Scientist: This nanobody covers a surface of strands and flanking helices on autophagy-related protein 8.

The target is: MRSKFKDEHPFEKRKAEAERIRQKYADRIPVICEKVEKSDIATIDKKKYLVPADLTVGQFVYVIRKRIKLSPEKAIFIFVDEVLPPTAALMSSIYEEHKDEDGFLYITYSGENTFGDL

The starting binder, our first parent sequence, is: EVQLLESGGGEVQPGGSLRLSCAASGFDYDTLFTSWYRQAPGKQREWVSTIYDFGSTEYAESVKGRFTISRDNAKNTLYLQMSSLRAEDTAVYYCARRGLGTGGDYIAAEEVWGQGTLVTVKP

A model of the two together, with the target as the first chain:
């Protein structure tokens, strides 16, 4: 499944933006977070995030929950390269391993613990 | 201005216990979660534990069963109860408060860090 952000913005513009962000905010990670298309979970109104490098994956999931105002009883999962990352991993570790060629880290979220059109 | 002050560090024998405190003062913002981190000499800072605004807690695998995070909202203070301490727990311990910022084109997390408190577990 292709990112809508990649569809809407040329590679050169995305790369230049990520480079500017990394230069201006050395301790932040530029993240694009989008809903898995088939999930019925609420859609985020903003997809661009500056995430502290030492934030854990679990803490980032909590940020997304609060942004979409998800009821406490409903589940949310995030995916990086179609895999659920460990909740205790640091976002900086995820970034170094999974960052896109344009310099953004792409993350999807879903109400299901399986990615997209499995 | 929000300030965080850690206290309670010191020297302890292996197997001993310490309780760290992190007192917050100054201006408010909505806190989503508060965490303990630590940094040993020559190592990268590592996450230790988190307590969320709704009360859930998380722990790094290396400290599960030995450390307990808690808070006292009336005193605006975060605690880390450490027990069964080992030499590898020697580090400067930091608290961090995190909230959700808004504005501009990006969502940015707000954060405040304390100055740290040293815990030394003697060999």

Colleague: The structures are all modelled, so every effect on binding is a prediction, not a measurement. Numbering runs sequentially along each chain.

Scientist: Binder Tyr106 hydrogen-bonds to target Glu17 and nestles among Ile21, Lys48, Tyr49, Leu50 and Phe104. Suppose we swap tyrosine 106 to phenylalanine. Would the binder become poorer?

Colleague: No, it is predicted to be about as good, so the parent stays. The ring keeps its packing, suggesting the hydroxyl adds little.

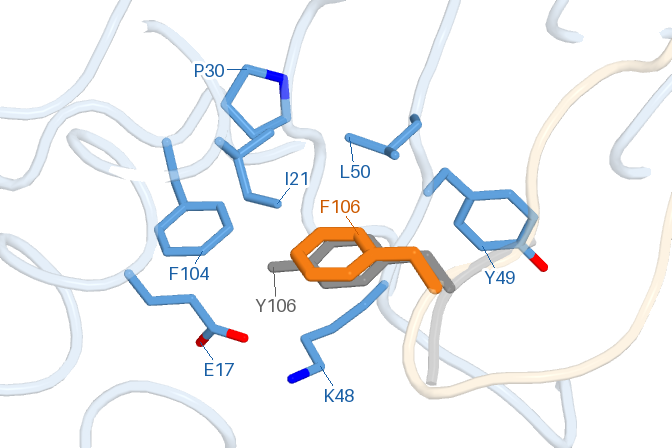
Tyrosine 106 (gray, old) to phenylalanine (orange, new), with target residues including Glu17, Ile21 and Phe104 in blue. In every panel, a dashed line is a polar contact in that particular model; a bond that most other predictions lack is treated as absent in the text.

Scientist: Binder Asp105 forms a salt bridge with target Lys48, near Glu17. Is complex formation favoured or disfavoured by aspartate 105 to glutamate?

Colleague: Neither, in the models, and aspartate remains. The longer acid keeps both the bridge and the like-charged neighbour.

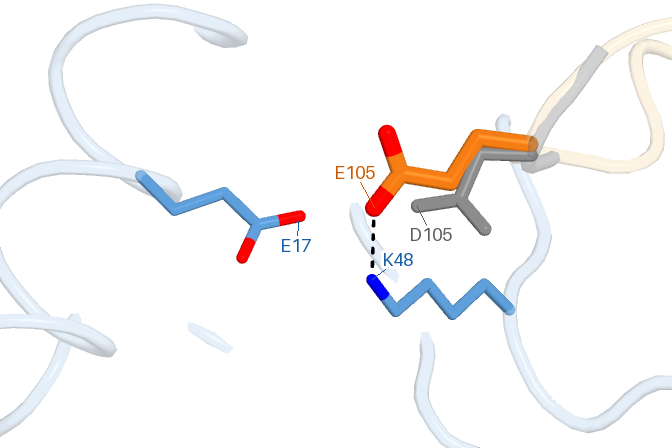
Aspartate 105 to glutamate, beside target Glu17 and Lys48.

Scientist: Binder Ile107 touches target Lys46, Tyr49 and Arg67, pairing its backbone with Lys48 and Leu50. Does binding get worse or better with isoleucine 107 to tyrosine?

Colleague: Neither is predicted, so isoleucine stays. Tyrosine preserves those contacts and hydrogen-bonds to target Asp45, but lost framework contacts may offset that.

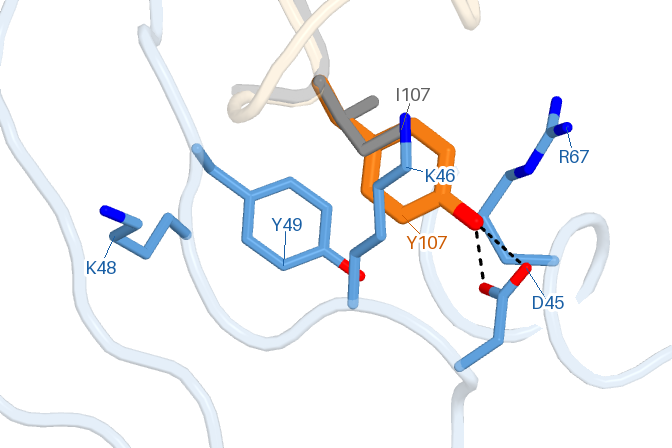
Isoleucine 107 to tyrosine, with target Asp45, Lys46, Tyr49 and Arg67.

Scientist: In CDR1, Phe33 rests against target Leu55, Gln59, Tyr62 and Val63. Is binding diminished in the phenylalanine 33 to glutamine variant?

Colleague: No, predicted binding is enhanced, and this becomes the parent sequence. Glutamine still touches target Gln59 and Tyr62, and both it and binder Tyr52 hydrogen-bond to the Gln59 backbone. A slimmer, polar side chain seems to suit this spot.

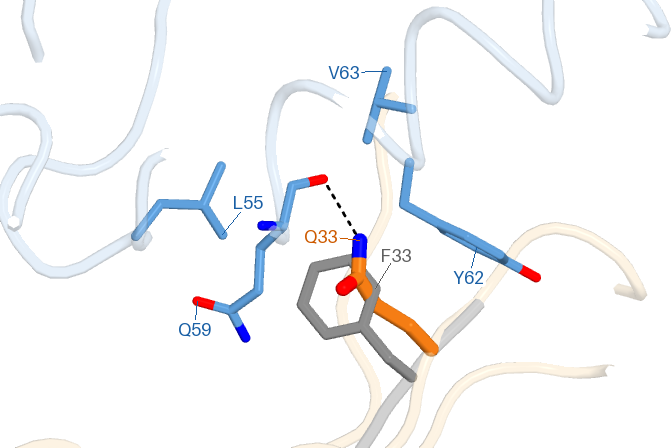
Phenylalanine 33 to glutamine, with target Leu55, Gln59, Tyr62 and Val63.

Scientist: Binder Thr31 grazes target Tyr62 and Lys66, while binder Glu111 pairs with target Arg28. Would you expect threonine 31 to tyrosine plus glutamate 111 to alanine to loosen the hold?

Colleague: Yes, the modelled hold loosens, and neither swap is kept. Neither new residue makes steady contact. Losing the salt bridge may matter, but binder Glu110 takes it over, so the cause is unclear.

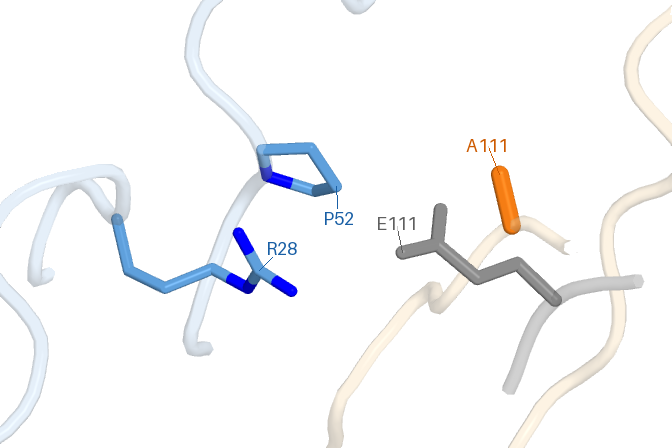
Glutamate 111 to alanine, with target Arg28 and Pro52.

Scientist: Suppose that partner of target Arg28 changes alone, glutamate 111 to proline. Would the binder be poorer?

Colleague: Yes, poorer by prediction, so glutamate stays. Proline has no lasting contact, and the binder sits differently, perhaps because the charge is gone or the loop is constrained.

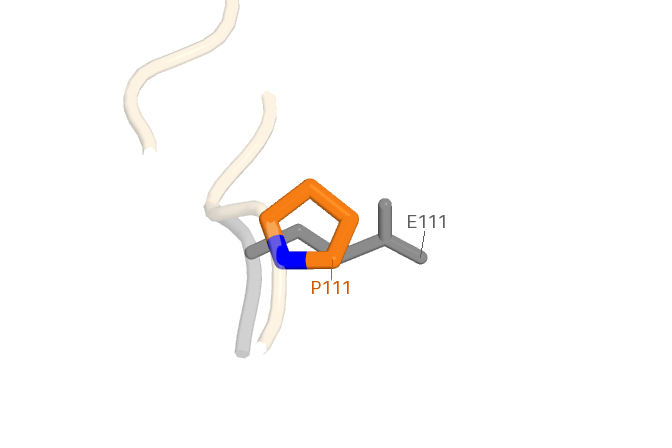
Glutamate 111 to proline, with the parent overlaid on the variant's pose.

Scientist: In CDR2, Asp53 hydrogen-bonds to target Tyr62 and forms a salt bridge with Lys66. Is complex formation favoured or disfavoured by aspartate 53 to serine?

Colleague: Disfavoured, as computed, and the parent stands. Serine touches target Tyr62 but makes neither bond, and binder Gln33 loses its contacts. The acid probably helps position the binder on this helix.

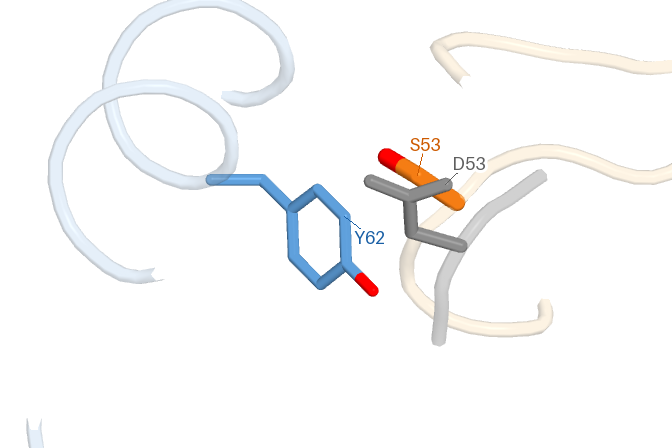
Aspartate 53 to serine beside target Tyr62, with the parent overlaid on the variant's pose.

Scientist: Binder Phe54 touches target Pro72, while binder Gly103 has no steady partner. Does binding get worse or better with phenylalanine 54 to aspartate plus glycine 103 to isoleucine?

Colleague: Far better, the models predict, and both enter the parent sequence. Binder Asp54 lies against target Tyr62 and hydrogen-bonds to it through its own backbone, while binder Ile103 covers target Tyr25 and Leu50. Burying that hydrophobic patch plausibly helps, though neither swap can take sole credit.

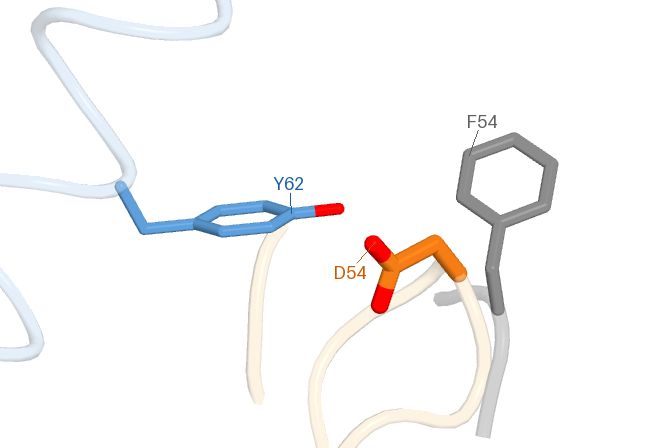
Phenylalanine 54 to aspartate beside target Tyr62, with the parent overlaid on the variant's pose.

Scientist: Binder Asp53 engages target Tyr62 and Lys66; binder Arg98 pairs with target Asp54, touches Leu55 and hydrogen-bonds to Gln59. Is binding diminished by aspartate 53 to valine plus arginine 98 to tryptophan?

Colleague: Yes, predicted binding falls sharply, and both are discarded. Valine only brushes target Lys66, and tryptophan keeps just Leu55. Losing both salt bridges and nearby hydrogen bonds is the likely cost.

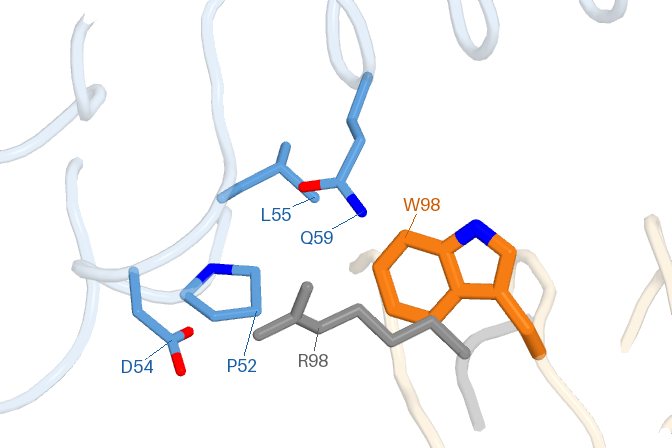
Arginine 98 to tryptophan, with target Pro52, Asp54, Leu55 and Gln59.

Scientist: Binder Leu32 leans on target Tyr62, Val63 and Lys66. Would you expect leucine 32 to tryptophan to loosen the hold?

Colleague: No, the computed hold is about unchanged, and leucine remains. Tryptophan also reaches target Leu55 and Gln59, with no evident benefit.

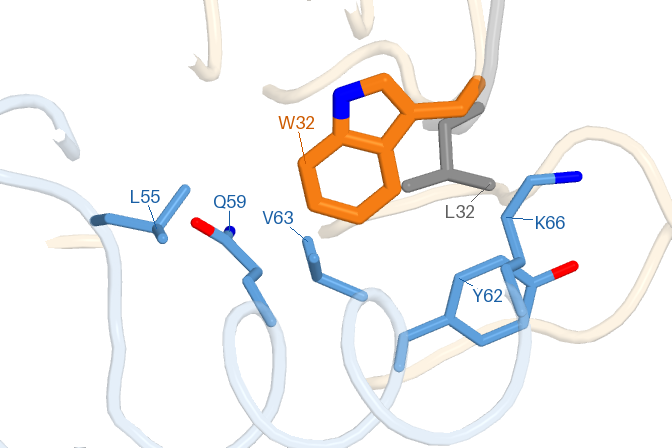
Leucine 32 to tryptophan, with target Leu55, Gln59, Tyr62, Val63 and Lys66.

Scientist: Binder Tyr52 contacts target Gln59 and Tyr62, hydrogen-bonding to the Gln59 backbone. Suppose we swap tyrosine 52 to valine. Would the binder become poorer?

Colleague: Yes, it is predicted to be far poorer, so tyrosine stays. Valine scarcely reaches target Tyr62, and binder Ser35 and Tyr37 lose hydrogen bonds. The tyrosine probably supports that whole network.

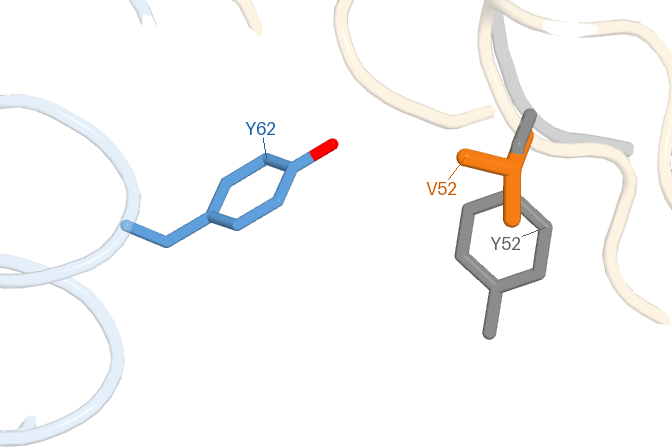
Tyrosine 52 to valine beside target Tyr62, with the parent overlaid on the variant's pose.

Scientist: Back in CDR3, Tyr106 occupies its pocket and bonds to target Glu17. Is complex formation favoured or disfavoured by tyrosine 106 to tryptophan?

Colleague: Neither, by prediction, so the parent stands. Tryptophan reaches target Pro30 but lacks the hydrogen bond. The pocket appears to accept different aromatic rings.

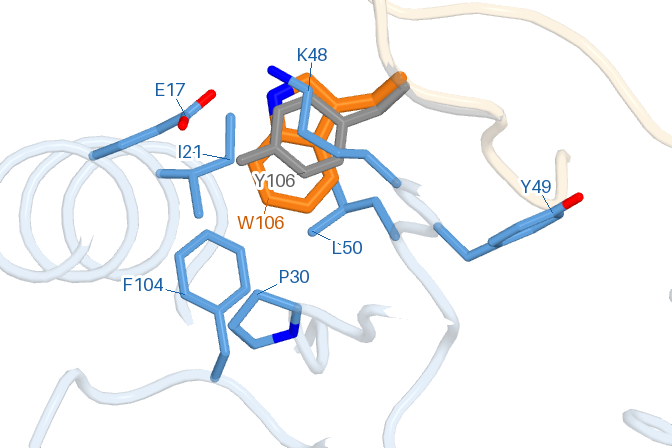
Tyrosine 106 to tryptophan, with target Glu17, Ile21, Pro30 and Phe104.

Scientist: Binder Gln33 touches target Gln59. Does binding get worse or better when glutamine 33 to tyrosine accompanies tyrosine 106 to tryptophan in that pocket?

Colleague: Far worse in the models, and neither is kept. Tyrosine still touches target Gln59, and tryptophan bonds to Glu17, but binder Leu32 and Tyr52 lose some packing. Since tryptophan alone is neutral, the ring at 33 is the likely problem, consistent with glutamine outperforming phenylalanine.

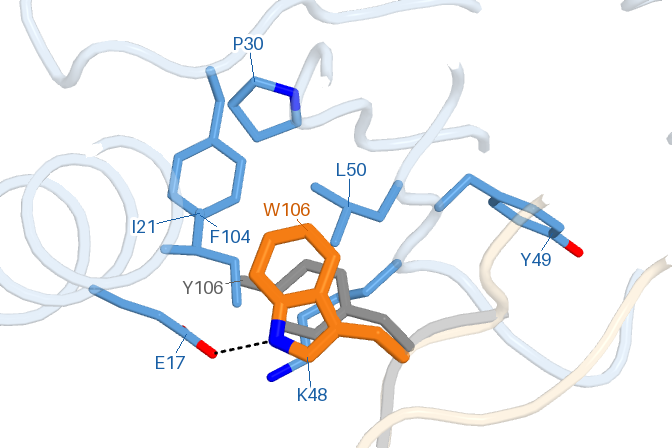
Tyrosine 106 to tryptophan in the paired variant, with target Glu17, Pro30 and Leu50.

Scientist: Binder Ser35 hydrogen-bonds to target Gln59, and binder Leu100 touches target Val63. Is binding diminished by serine 35 to glycine plus leucine 100 to isoleucine?

Colleague: Yes, a large loss is predicted, so the parent stays. Isoleucine keeps its contact, but target Gln59 loses its bonds to binder positions 35 and 98, while gaining one from Gln33. That points toward the glycine, without isolating it.

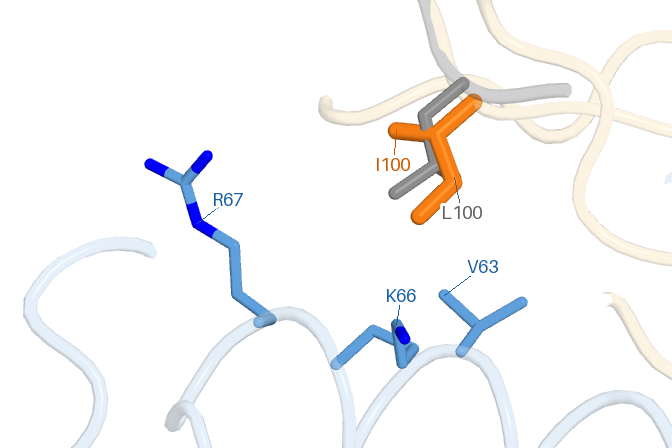
Leucine 100 to isoleucine, with target Val63, Lys66 and Arg67.

Scientist: Binder Ala109 touches target Pro52, and its backbone bonds to Arg28 and Leu50. Would you expect alanine 109 to valine to loosen the hold?

Colleague: No, the modelled hold tightens, and valine joins the parent sequence. It retains those contacts and adds target Val51, probably filling spare room along the strand.

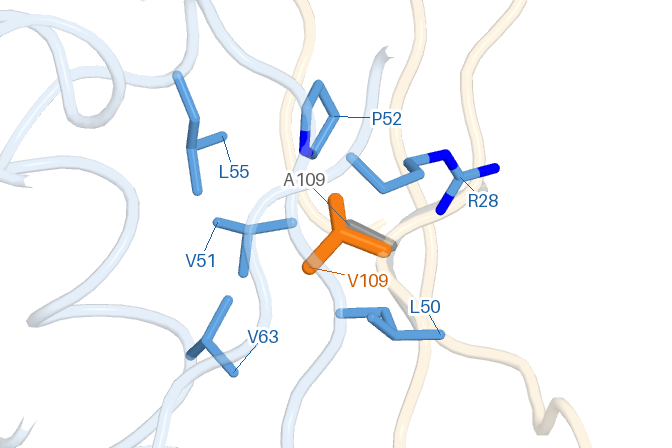
Alanine 109 to valine, with target Arg28, Leu50, Val51 and Pro52.

Scientist: Binder Ile103 covers target Tyr25 and Leu50. Suppose we swap isoleucine 103 to leucine. Would the binder be poorer?

Colleague: No, about as good by prediction, and isoleucine remains. Leucine covers the same residues, so branching seems unimportant here.

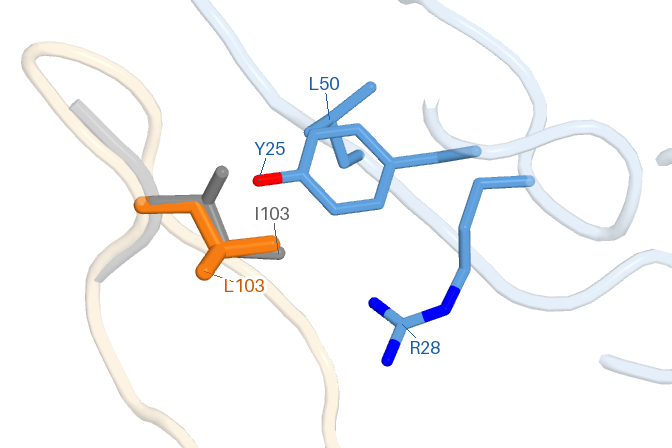
Isoleucine 103 to leucine, with target Tyr25, Arg28 and Leu50.

Scientist: Binder Leu32 meets target Tyr62, Val63 and Lys66; binder Val109 meets target Val51 and Pro52. Is complex formation favoured or disfavoured by leucine 32 to isoleucine plus valine 109 to isoleucine?

Colleague: Neither, as computed, so the parent stands. Binder Ile32 keeps only target Lys66, while binder Ile109 adds target Leu55 and Val63 but loses the bond to Arg28. Gains and losses may cancel.

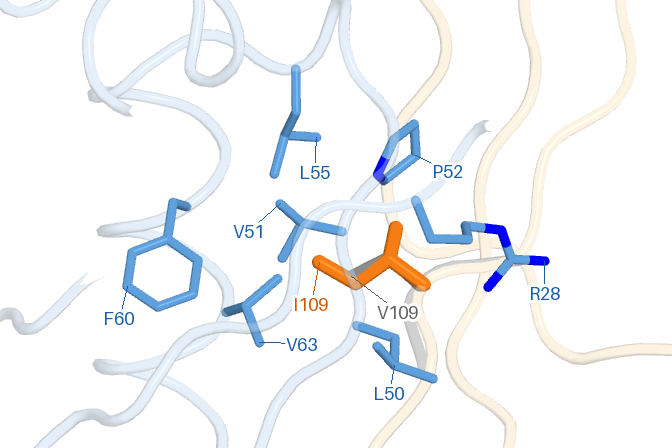
Valine 109 to isoleucine, with target Val51, Pro52, Leu55 and Val63.

Scientist: Which design is best overall?

Colleague: The one combining phenylalanine 33 to glutamine, phenylalanine 54 to aspartate, glycine 103 to isoleucine and alanine 109 to valine. It is predicted to bind far better than the start, with a confidently modelled interface.

Its sequence is: EVQLLESGGGEVQPGGSLRLSCAASGFDYDTLQTSWYRQAPGKQREWVSTIYDDGSTEYAESVKGRFTISRDNAKNTLYLQMSSLRAEDTAVYYCARRGLGTIGDYIAVEEVWGQGTLVTVKP

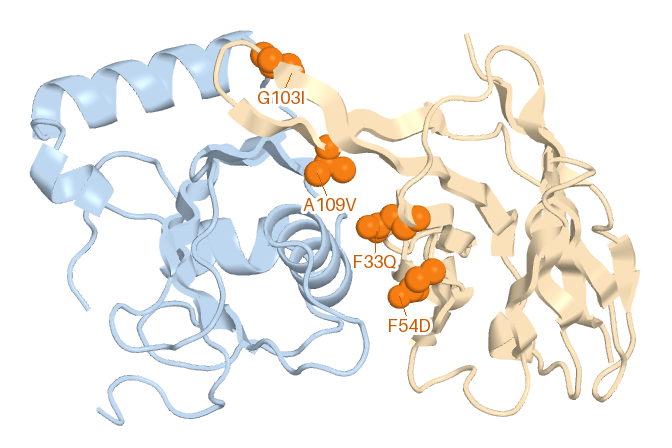
The whole complex, with the target pale blue, the binder pale orange and side chains that differ from the start as orange spheres.

Scientist: What does this target want from a binder?

Colleague: Along the target's Lys48 to Pro52 strand, the predictions favour a CDR3 that pairs backbones through 107 and 109, with an aromatic ring at 106 and branched hydrophobic side chains at 109 and probably 103.

Around target Asp54, Gln59, Tyr62 and Lys66, they favour a polar network: binder Gln33, Tyr52 and Asp53, and, on evidence from paired swaps only, Ser35, Asp54 and Arg98. They also favour keeping binder Glu111, although its salt bridge is absent from the final model.

They argue against rings at 33, valine at 52, proline at 111 and removing the charge at 53. Extra bulk at 32, 106 or 107 reaches more target residues but brings no predicted gain.